Engineer: The target is thioredoxin: MKETLPDMPIQLTDKNFDDIVKEYPTIAIDCWAPWCGPCRMVEPIIADLAKELKGKIVFGKLNVDENQMTSMKYQIMGIPTLLVFKNGILVDSIIGAMPKEILKARLAPYESL

The starting design is a 75-residue minibinder: SEALEIVRDAYRYARRYDVPEDDLRFMFRILVRLARRLGLADEEQIRRLERGFDLEEFLEFMRELARRIEEAENR

Modelled complex:
Amino acid sequence: MKETLPDMPIQLTDKNFDDIVKEYPTIAIDCWAPWCGPCRMVEPIIADLAKELKGKIVFGKLNVDENQMTSMKYQIMGIPTLLVFKNGILVDSIIGAMPKEILKARLAPYESL
Amino acid sequence: SEALEIVRDAYRYARRYDVPEDDLRFMFRILVRLARRLGLADEEQIRRLERGFDLEEFLEFMRELARRIEEAENR
């Protein structure tokens, strides 16, 4: 079956988190909250990368205020944080608003074929 | 310029967050490649950082690289 891969971030919640991270070979999740000023700097970076890396890495967004079970499970102690899952397993965690081109290079080893 | 923005963004990121040293070293490698591609690399400073990585010296490396890029663009 031919699956259409997302070119924009998927909304994750406590209800769908486990299913979504297992569904894609590689997914990078922007953990944010409305009270987080610096999180606004990450959003355009993630949106750009979701388009540029379509078919290679899927991107998601998780509002940690609204999804506290997932936040506690992965011990998200600060935001913004980007969590990288490969085949449903957490393989990387990136603090803060890493610049787009450096972040893209950091993610390259995780890209799916 | 795109190069100047990359260096300035990297500098602000390294100052603003408690970035693990492994991540800073990764950033350093990327910025060294950029500096060499532009013909603006200070190889003595690069060798010093490769022998013993230091956050304050890395911050200075980024400041100097940004200055050199800005100068090159204004000539």
């Amino acid at each position: 079956m031919k699956e259409t891969l997302p070119d924009m971030p998927i909304q994750l919640t406590d209800k769908n988190f486990d299913d979504i991270v297992k569904e894609y070979p590689t997914i990078a999740i922007d953990c944010w909250a409305p009270w987080c000023g610096p999180c606004r700097m990450v959003e355009p970076i993630i949106a750009d990368l979701a388009k540029e890396l379509k078919g290679k890495i899927v991107f998601g967004k998780l509002n940690v205020d609204e999804n506290q079970m997932t936040s506690m499970k992965y011990q998200i102690m600060g935001i913004p944080t980007l969590l990288v899952f490969k085949n449903g397993i957490l393989v990387d965690s990136i603090i803060g608003a890493m610049p787009k081109e450096i972040l893209k290079a950091r993610l390259a080893p995780y890209e799916s074929l | 310029s795109e190069a100047l923005e990359i260096v300035r963004d990297a500098y602000r990121y390294a100052r603003r967050y408690d970035v693990p040293e492994d991540d800073l070293r990764f950033m350093f490698r990327i910025l060294v490649r950029l500096a060499r591609r532009l013909g603006l690399a200070d190889e003595e400073q690069i060798r010093r950082l490769e022998r013993g990585f230091d956050l304050e010296e890395f911050l200075e490396f980024m400041r100097e690289l940004a200055r050199r890029i800005e100068e090159a663009e204004n000539r």

Where do they meet?

Analyst: All structures and binding effects here are computed, not measured. The site runs from the target's strand residues I94 and I95, through the G96 to P99 loop, into a helix carrying E101, I102, A105 and R106. The binder faces it with its first two helices and the loop between them.

Engineer: Binder A10 grazes target P99 and I102, and binder Y17 rests on target G96. What does A10→I/Y17→H do to predicted affinity?

Analyst: It reduces it relative to the start. The variant has no reliable placement on the target, so its contacts cannot explain the loss.

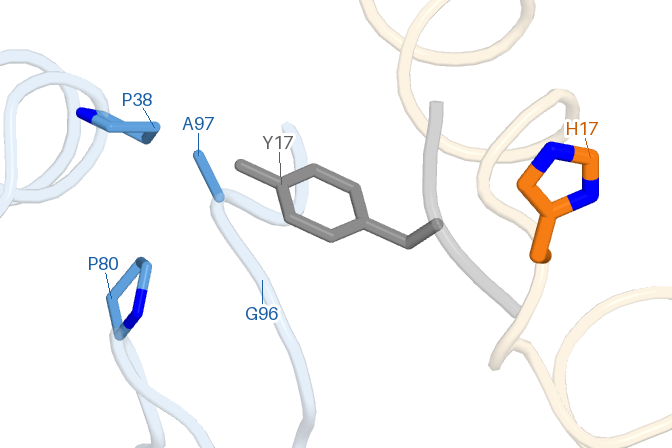
Y17→H overlaid on the earlier pose near target P38, P80 and G96, with the old side chain gray, the new one orange and target residues blue. These views use one predicted model apiece and draw its polar contacts as dashes; a bond that most other predictions lack is treated as absent in the text.

Engineer: Binder Y13 covers target G96 to P99 and hydrogen-bonds to the I95 backbone, while binder A10 and D18 only skim the target. Is the predicted effect of A10→I/Y13→L/D18→Y positive, negative or null?

Analyst: Negative, and the binding geometry is uncertain. Leucine may cover the target loop less well than a ring, though any of the three substitutions could be responsible.

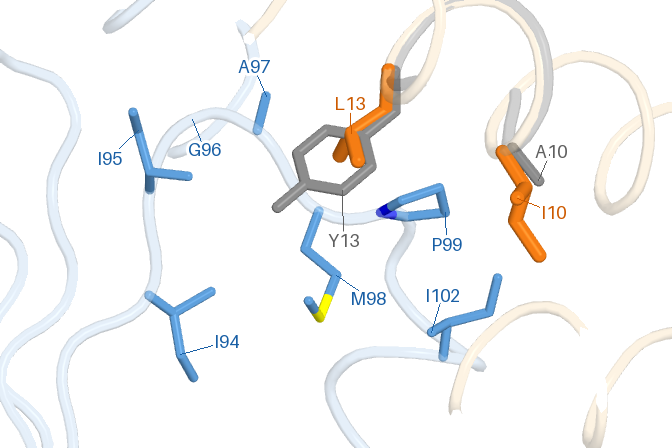
Y13→L and A10→I overlaid on the earlier pose, beside target I94 to P99 and I102.

Engineer: Binder F26, in helix 2, lies against target I102, A105 and R106. Binder S1 has no stable contact and A10 hardly any. Would S1→N/A10→Q/F26→K make a poorer predicted binder?

Analyst: Yes, a poorer one, with no clear pose. Lysine plausibly gives up nonpolar packing while bringing a positive charge near target R106.

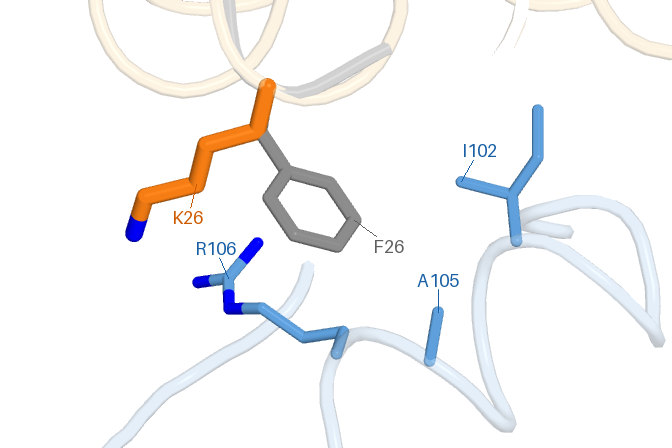
F26→K overlaid on the earlier pose, with target I102, A105 and R106.

Engineer: Binder D9 touches target P99, and binder D23 forms a salt bridge with target R106. Would switching to D9→E/D23→V improve modelled binding?

Analyst: No, it is a setback, and no dependable arrangement emerges. Valine can form neither a salt bridge nor a side-chain hydrogen bond, which may contribute.

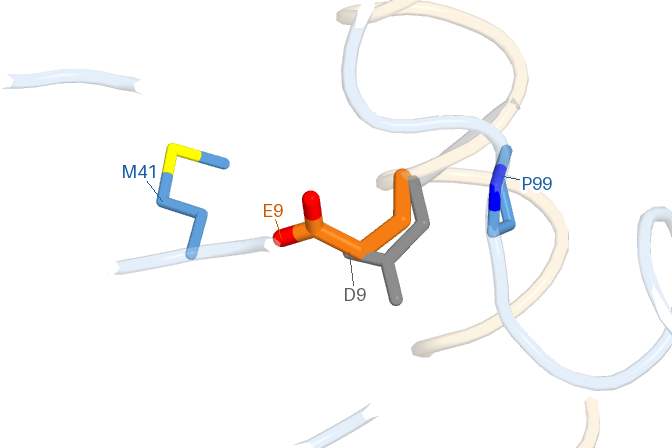
D9→E overlaid on the earlier pose, near target M41 and P99.

Engineer: A10→L/F26→Y enlarges the alanine near target P99 and adds a hydroxyl to the ring on target I102. Does it weaken predicted binding?

Analyst: Yes, it does, leaving the pose unsettled. Each variant that enlarges binder A10 has fared worse, so room may be limited there, but none changes it alone.

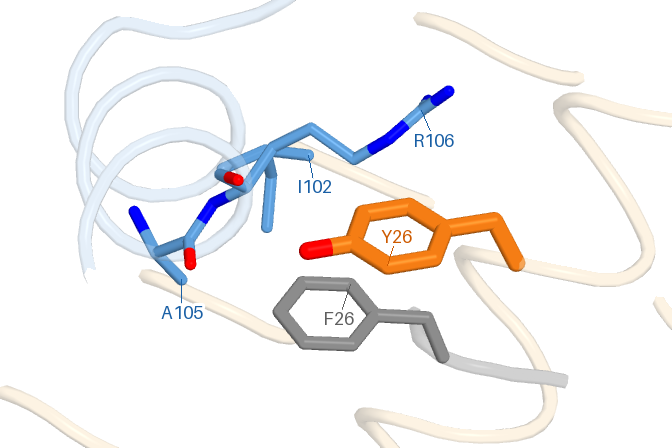
F26→Y with target I102, A105 and R106.

Engineer: Y13→E/F26→H replaces the rings lying on the target's loop and helix, respectively. Is this expected to bind worse than the start?

Analyst: Yes, worse, and its contacts cannot be trusted. Both replacements are more polar, probably a poor match for target M98, P99 and I102.

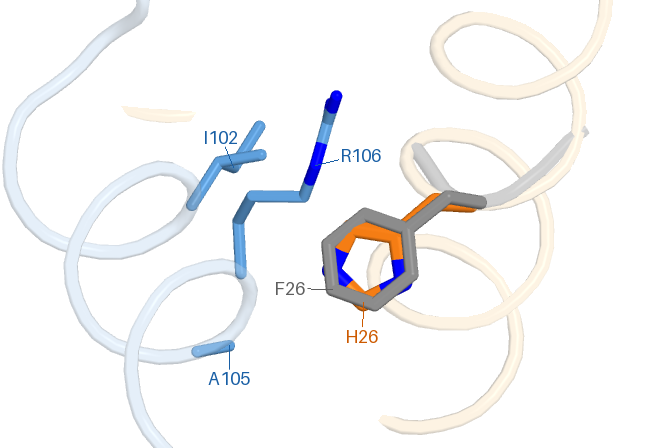
F26→H overlaid on the earlier pose, facing target I102, A105 and R106.

Engineer: Binder E2 sits near the like charge of target E101, and binder Y17 touches target G96. What does E2→K/Y17→L do to computed affinity?

Analyst: It lowers it, without a well-defined complex. Lysine should relieve the repulsion, so perhaps losing the tyrosine outweighs that. The start remains the best design so far.

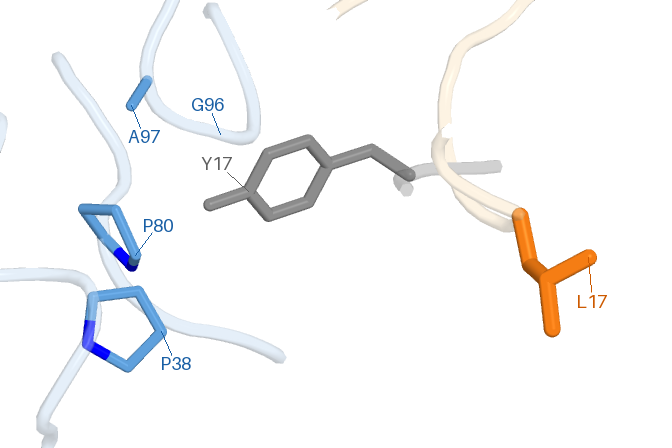
Y17→L near target P38, P80, G96 and A97.

Engineer: Y13→F/D23→N/I30→Y removes the hydroxyl bonded to target I95, neutralizes the partner of target R106, and enlarges a residue just brushing target I102 and A105. Is the predicted effect positive, negative or null?

Analyst: Strongly positive, and this becomes the best design so far. The pose shifts. Binder F13 lies against target M41, A97, M98 and P99. Binder N23 hydrogen-bonds to the backbone of target I95 and A97 and touches M98, while binder Y30 settles on target I102 and A105.

Elsewhere, binder Y17 moves from target G96 to M41, binder P20 takes over G96, and binder M27 gains target P99. Binder D9 leaves target P99, and binder F26 leaves target A105. Unlike aspartate, asparagine can donate hydrogen bonds as well as accept them, which may anchor the new pose, although no single substitution can take the credit.

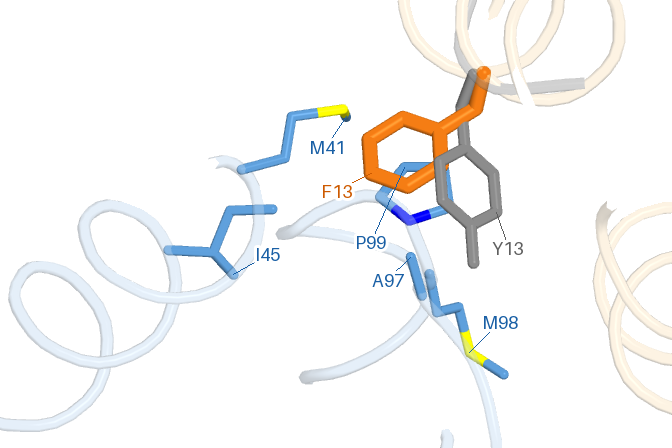
Y13→F with target M41, I45 and A97 to P99, the previous binder overlaid on the variant's pose.

Engineer: Now binder I6 touches target E101, binder F26 meets target M98, I102 and R106, and binder M27 meets target P99 and I102. Suppose I6→E/F26→Y/M27→W were added. Would predicted binding be poorer?

Analyst: Yes, much poorer, with no credible placement. Glutamate could repel target E101, and the larger side chains could crowd helix 2 off the surface.

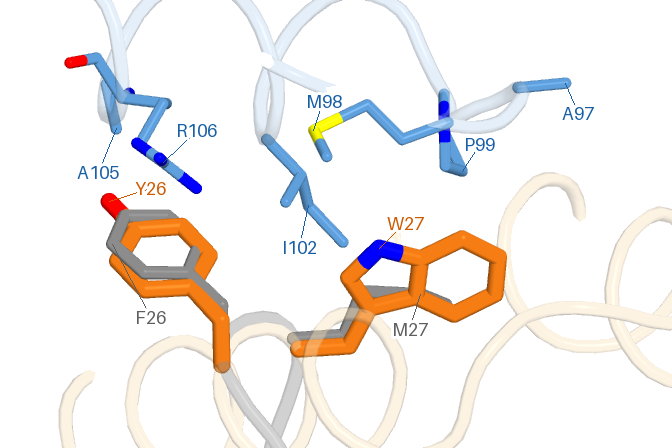
F26→Y and M27→W beside target M98, P99, I102 and R106.

Engineer: Binder F13 spans target M41 and A97 to P99, whereas binder L31 has no lasting contact. Would F13→M/L31→Y be a predicted improvement on the best design so far?

Analyst: No, a large setback, and the pose is unresolved. Flexible methionine may fit less snugly than the ring, or tyrosine may disturb the binder's own packing.

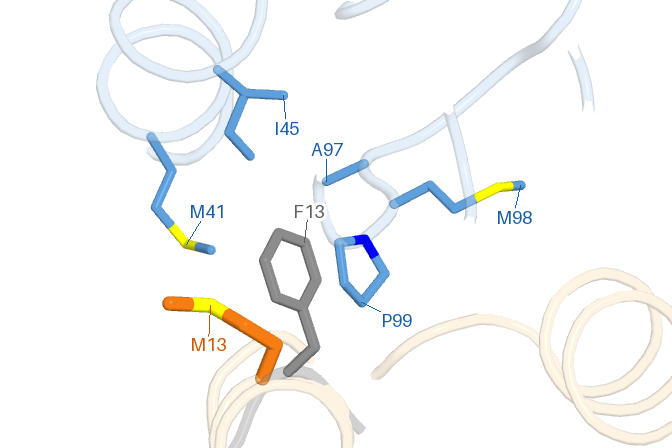
F13→M overlaid on the earlier pose, among target M41, I45 and A97 to P99.

Engineer: Binder I6 leans on target E101, and binder L34 has no regular target partner. Does I6→V/L34→Q weaken modelled binding?

Analyst: No, it is about unchanged, and the variant is not carried forward. Binder V6 still reaches target E101 and Q34 stays off the interface, so a slightly smaller side chain seems sufficient at position 6.

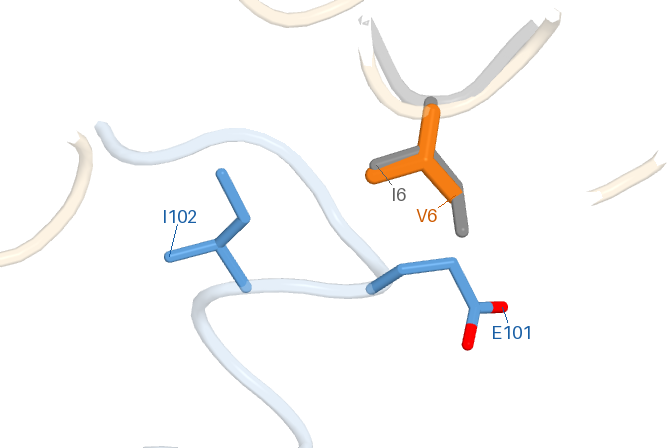
I6→V beside target E101 and I102.

Engineer: Binder N23 bonds to the target backbone at I95 and A97, and binder F26 sits on target M98, I102 and R106. Is predicted binding worse after N23→A/F26→Y?

Analyst: Yes, far worse. Binder A23 loses the hydrogen bonds and scarcely reaches target I95 and M98. Binder Y26 keeps the ring's contacts and adds a hydrogen bond to the target R106 backbone, so the missing amide is the likelier cause.

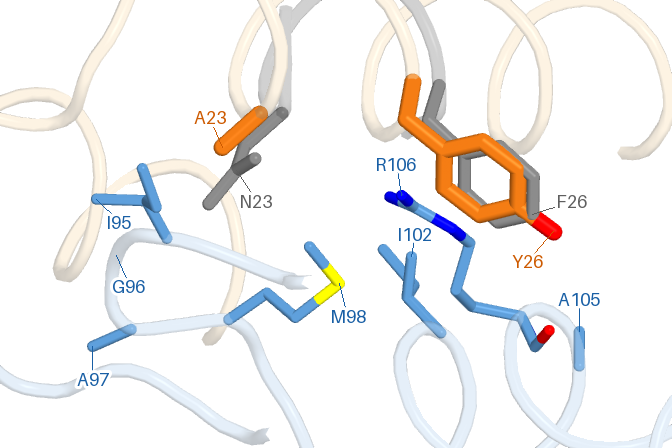
F26→Y and N23→A with target I95, A97, M98, I102 and R106.

Engineer: Neither binder A14, in helix 1, nor E73, in helix 4, holds a target contact. What does A14→V/E73→A do to predicted affinity?

Analyst: It raises it, and both are carried forward in the best design so far. Neither new residue steadily touches the target, so contacts do not explain the gain. An effect on the binder's own fold is possible.

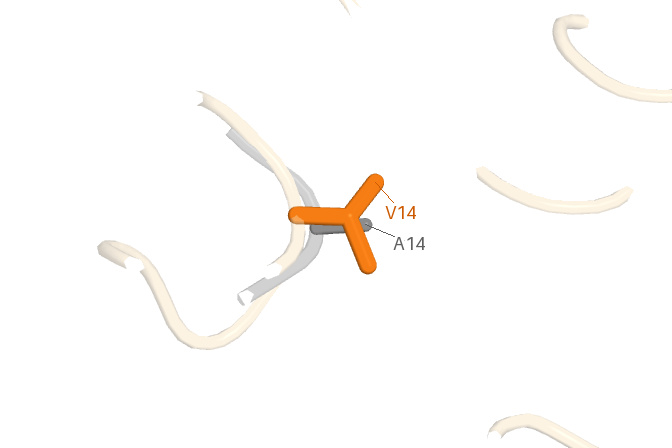
A14→V, with no target residue near enough to draw.

Engineer: F13→I/F26→D replaces one ring on target M41 and the loop, and another on target M98, I102 and R106. Is the computed effect positive, negative or null?

Analyst: Strongly negative. Binder I13 keeps the same partners, and binder Y17 and P20 gain target P38 and I95, respectively. Binder D26 forms a salt bridge with target R106 but loses the ring's packing, suggesting that a charge pair cannot replace that nonpolar cover.

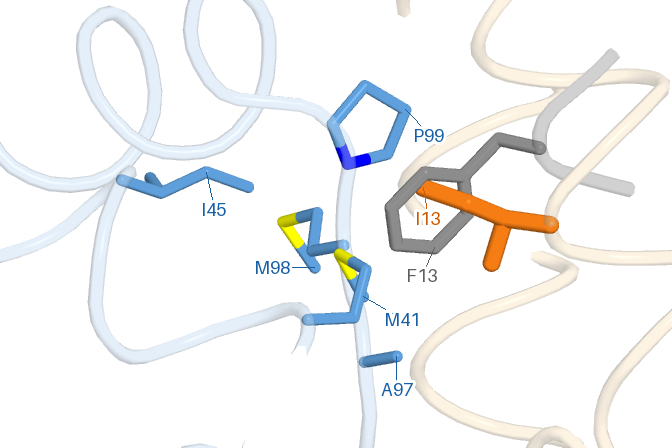
F13→I among target M41, I45 and A97 to P99.

Engineer: Binder F26 and Y30 share target I102, and Y30 also covers target A105. With F26→D/Y30→N, would you expect a poorer binder?

Analyst: Yes, a far poorer one, with no stable placement predicted. Two short polar side chains probably leave the nonpolar face of the target helix uncovered.

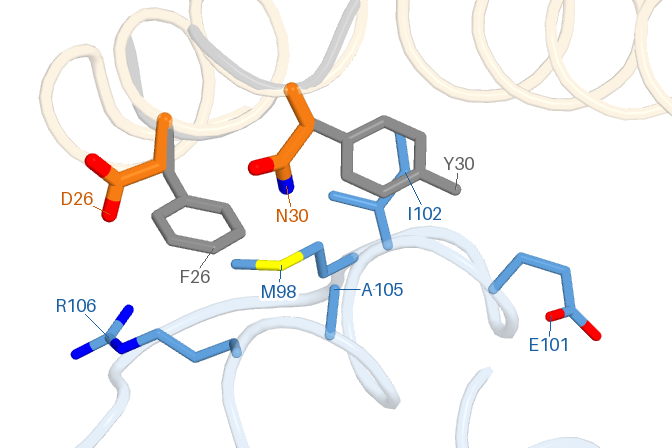
Y30→N and F26→D overlaid on the earlier pose, near target M98, I102, A105 and R106.

Engineer: Binder I6 meets target E101, binder R12 has no consistent contact, and binder F13 covers target M41 and the loop. Would moving to I6→A/R12→E/F13→M improve predicted binding?

Analyst: No, it is a step back. Binder A6 and M13 keep the same partners and E12 gains none, so the contacts give no clear cause. Alanine and methionine may simply fill their spaces less fully.

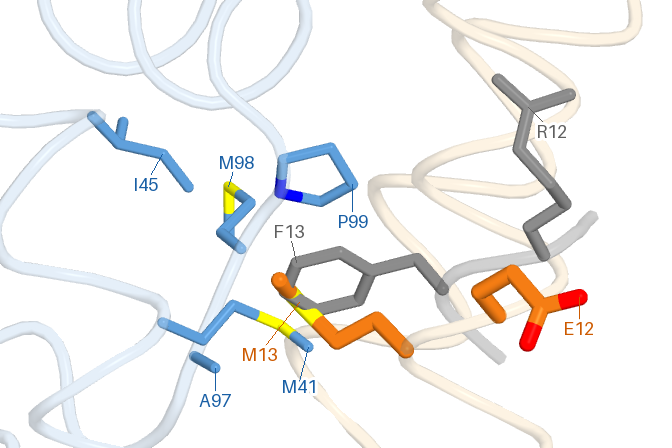
F13→M and R12→E with target M41, I45 and A97 to P99.

Engineer: Binder Y17 rests on target M41, and binder Y30 on target I102 and A105. Does Y17→F/Y30→W make modelled binding weaker?

Analyst: Yes, much weaker, and the geometry becomes unreliable. Being aromatic is apparently not enough: tryptophan may be too bulky, or one of the hydroxyls may matter.

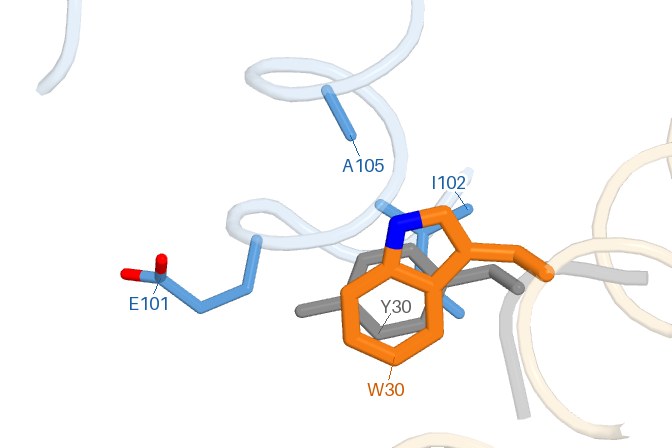
Y30→W beside target E101, I102 and A105.

Engineer: N23→Q/F26→D lengthens the amide bonded to target I95 and A97 and removes the ring on target M98 and I102. Is it predicted to bind worse than the best design so far?

Analyst: Yes, far worse, with no convincing pose. Glutamine may overshoot the target backbone, but F26→D also appears in other large losses, so glutamine's part is unclear.

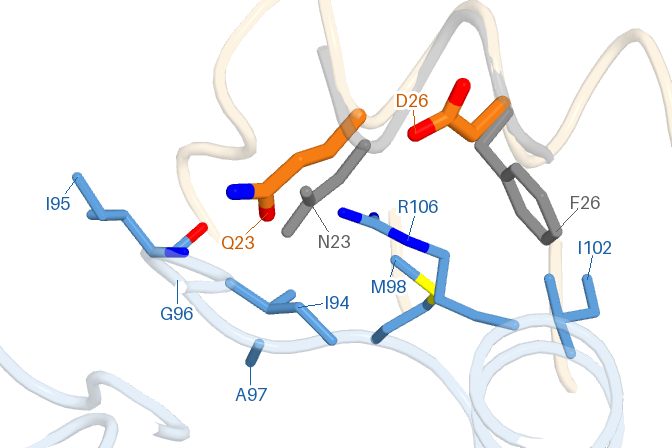
N23→Q and F26→D overlaid on the earlier pose, by target I95, A97, M98, I102 and R106.

Engineer: Binder I6 adjoins target E101, and binder F26 covers target M98, I102 and R106. What does I6→K/F26→L do to expected affinity?

Analyst: It reduces it sharply. The placement is too uncertain to show whether lysine pairs with target E101. Leucine is nonpolar but may lack the ring's reach and flat surface, though either substitution could be at fault.

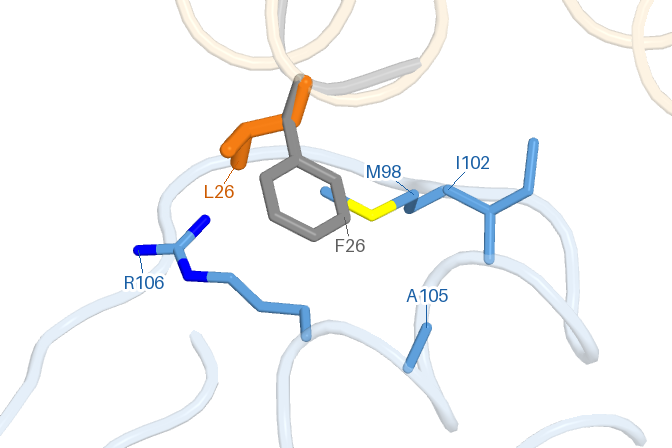
F26→L overlaid on the earlier pose, against target M98, I102, A105 and R106.

Engineer: Which design is best overall?

Analyst: The one carrying Y13→F/A14→V/D23→N/I30→Y/E73→A, which has a confidently modelled interface and is predicted to bind far better than the start. Its sequence is: SEALEIVRDAYRFVRRYDVPEDNLRFMFRYLVRLARRLGLADEEQIRRLERGFDLEEFLEFMRELARRIEEAANR

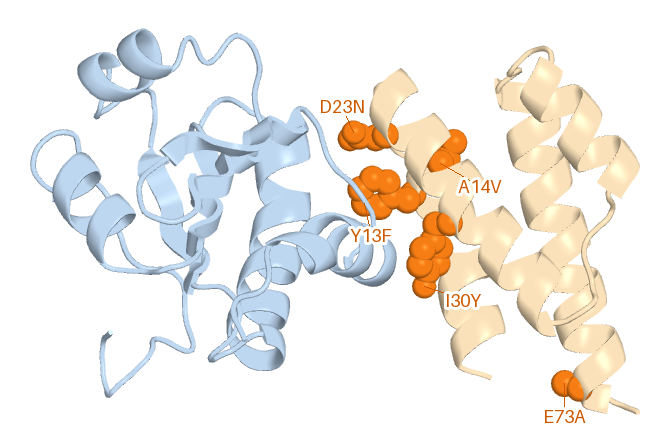
The whole final complex, with the target pale blue, the binder pale orange and side chains that differ from the start as orange spheres.

Engineer: What does this target want from a binder?

Analyst: The predictions favor aromatic packing around a short polar anchor. Binder F13 covers target M41 and A97 to P99, binder F26 covers target M98, I102 and R106, and binder Y30 covers target I102 and A105. The amide of binder N23 hydrogen-bonds to the target backbone at I95 and A97. Binder Y17, P20 and M27 extend the packing, and position 6 accepts isoleucine or valine. Binder V14 and A73 are favored as a pair, without steady target contact.

The predictions argue against removing the amide at binder position 23, replacing the phenylalanines at 13 and 26, or putting a charge at 6. They also disfavor variants with tryptophan at 27 or 30, or short polar residues over target I102. Because the substitutions come in groups, each of these preferences is an inference.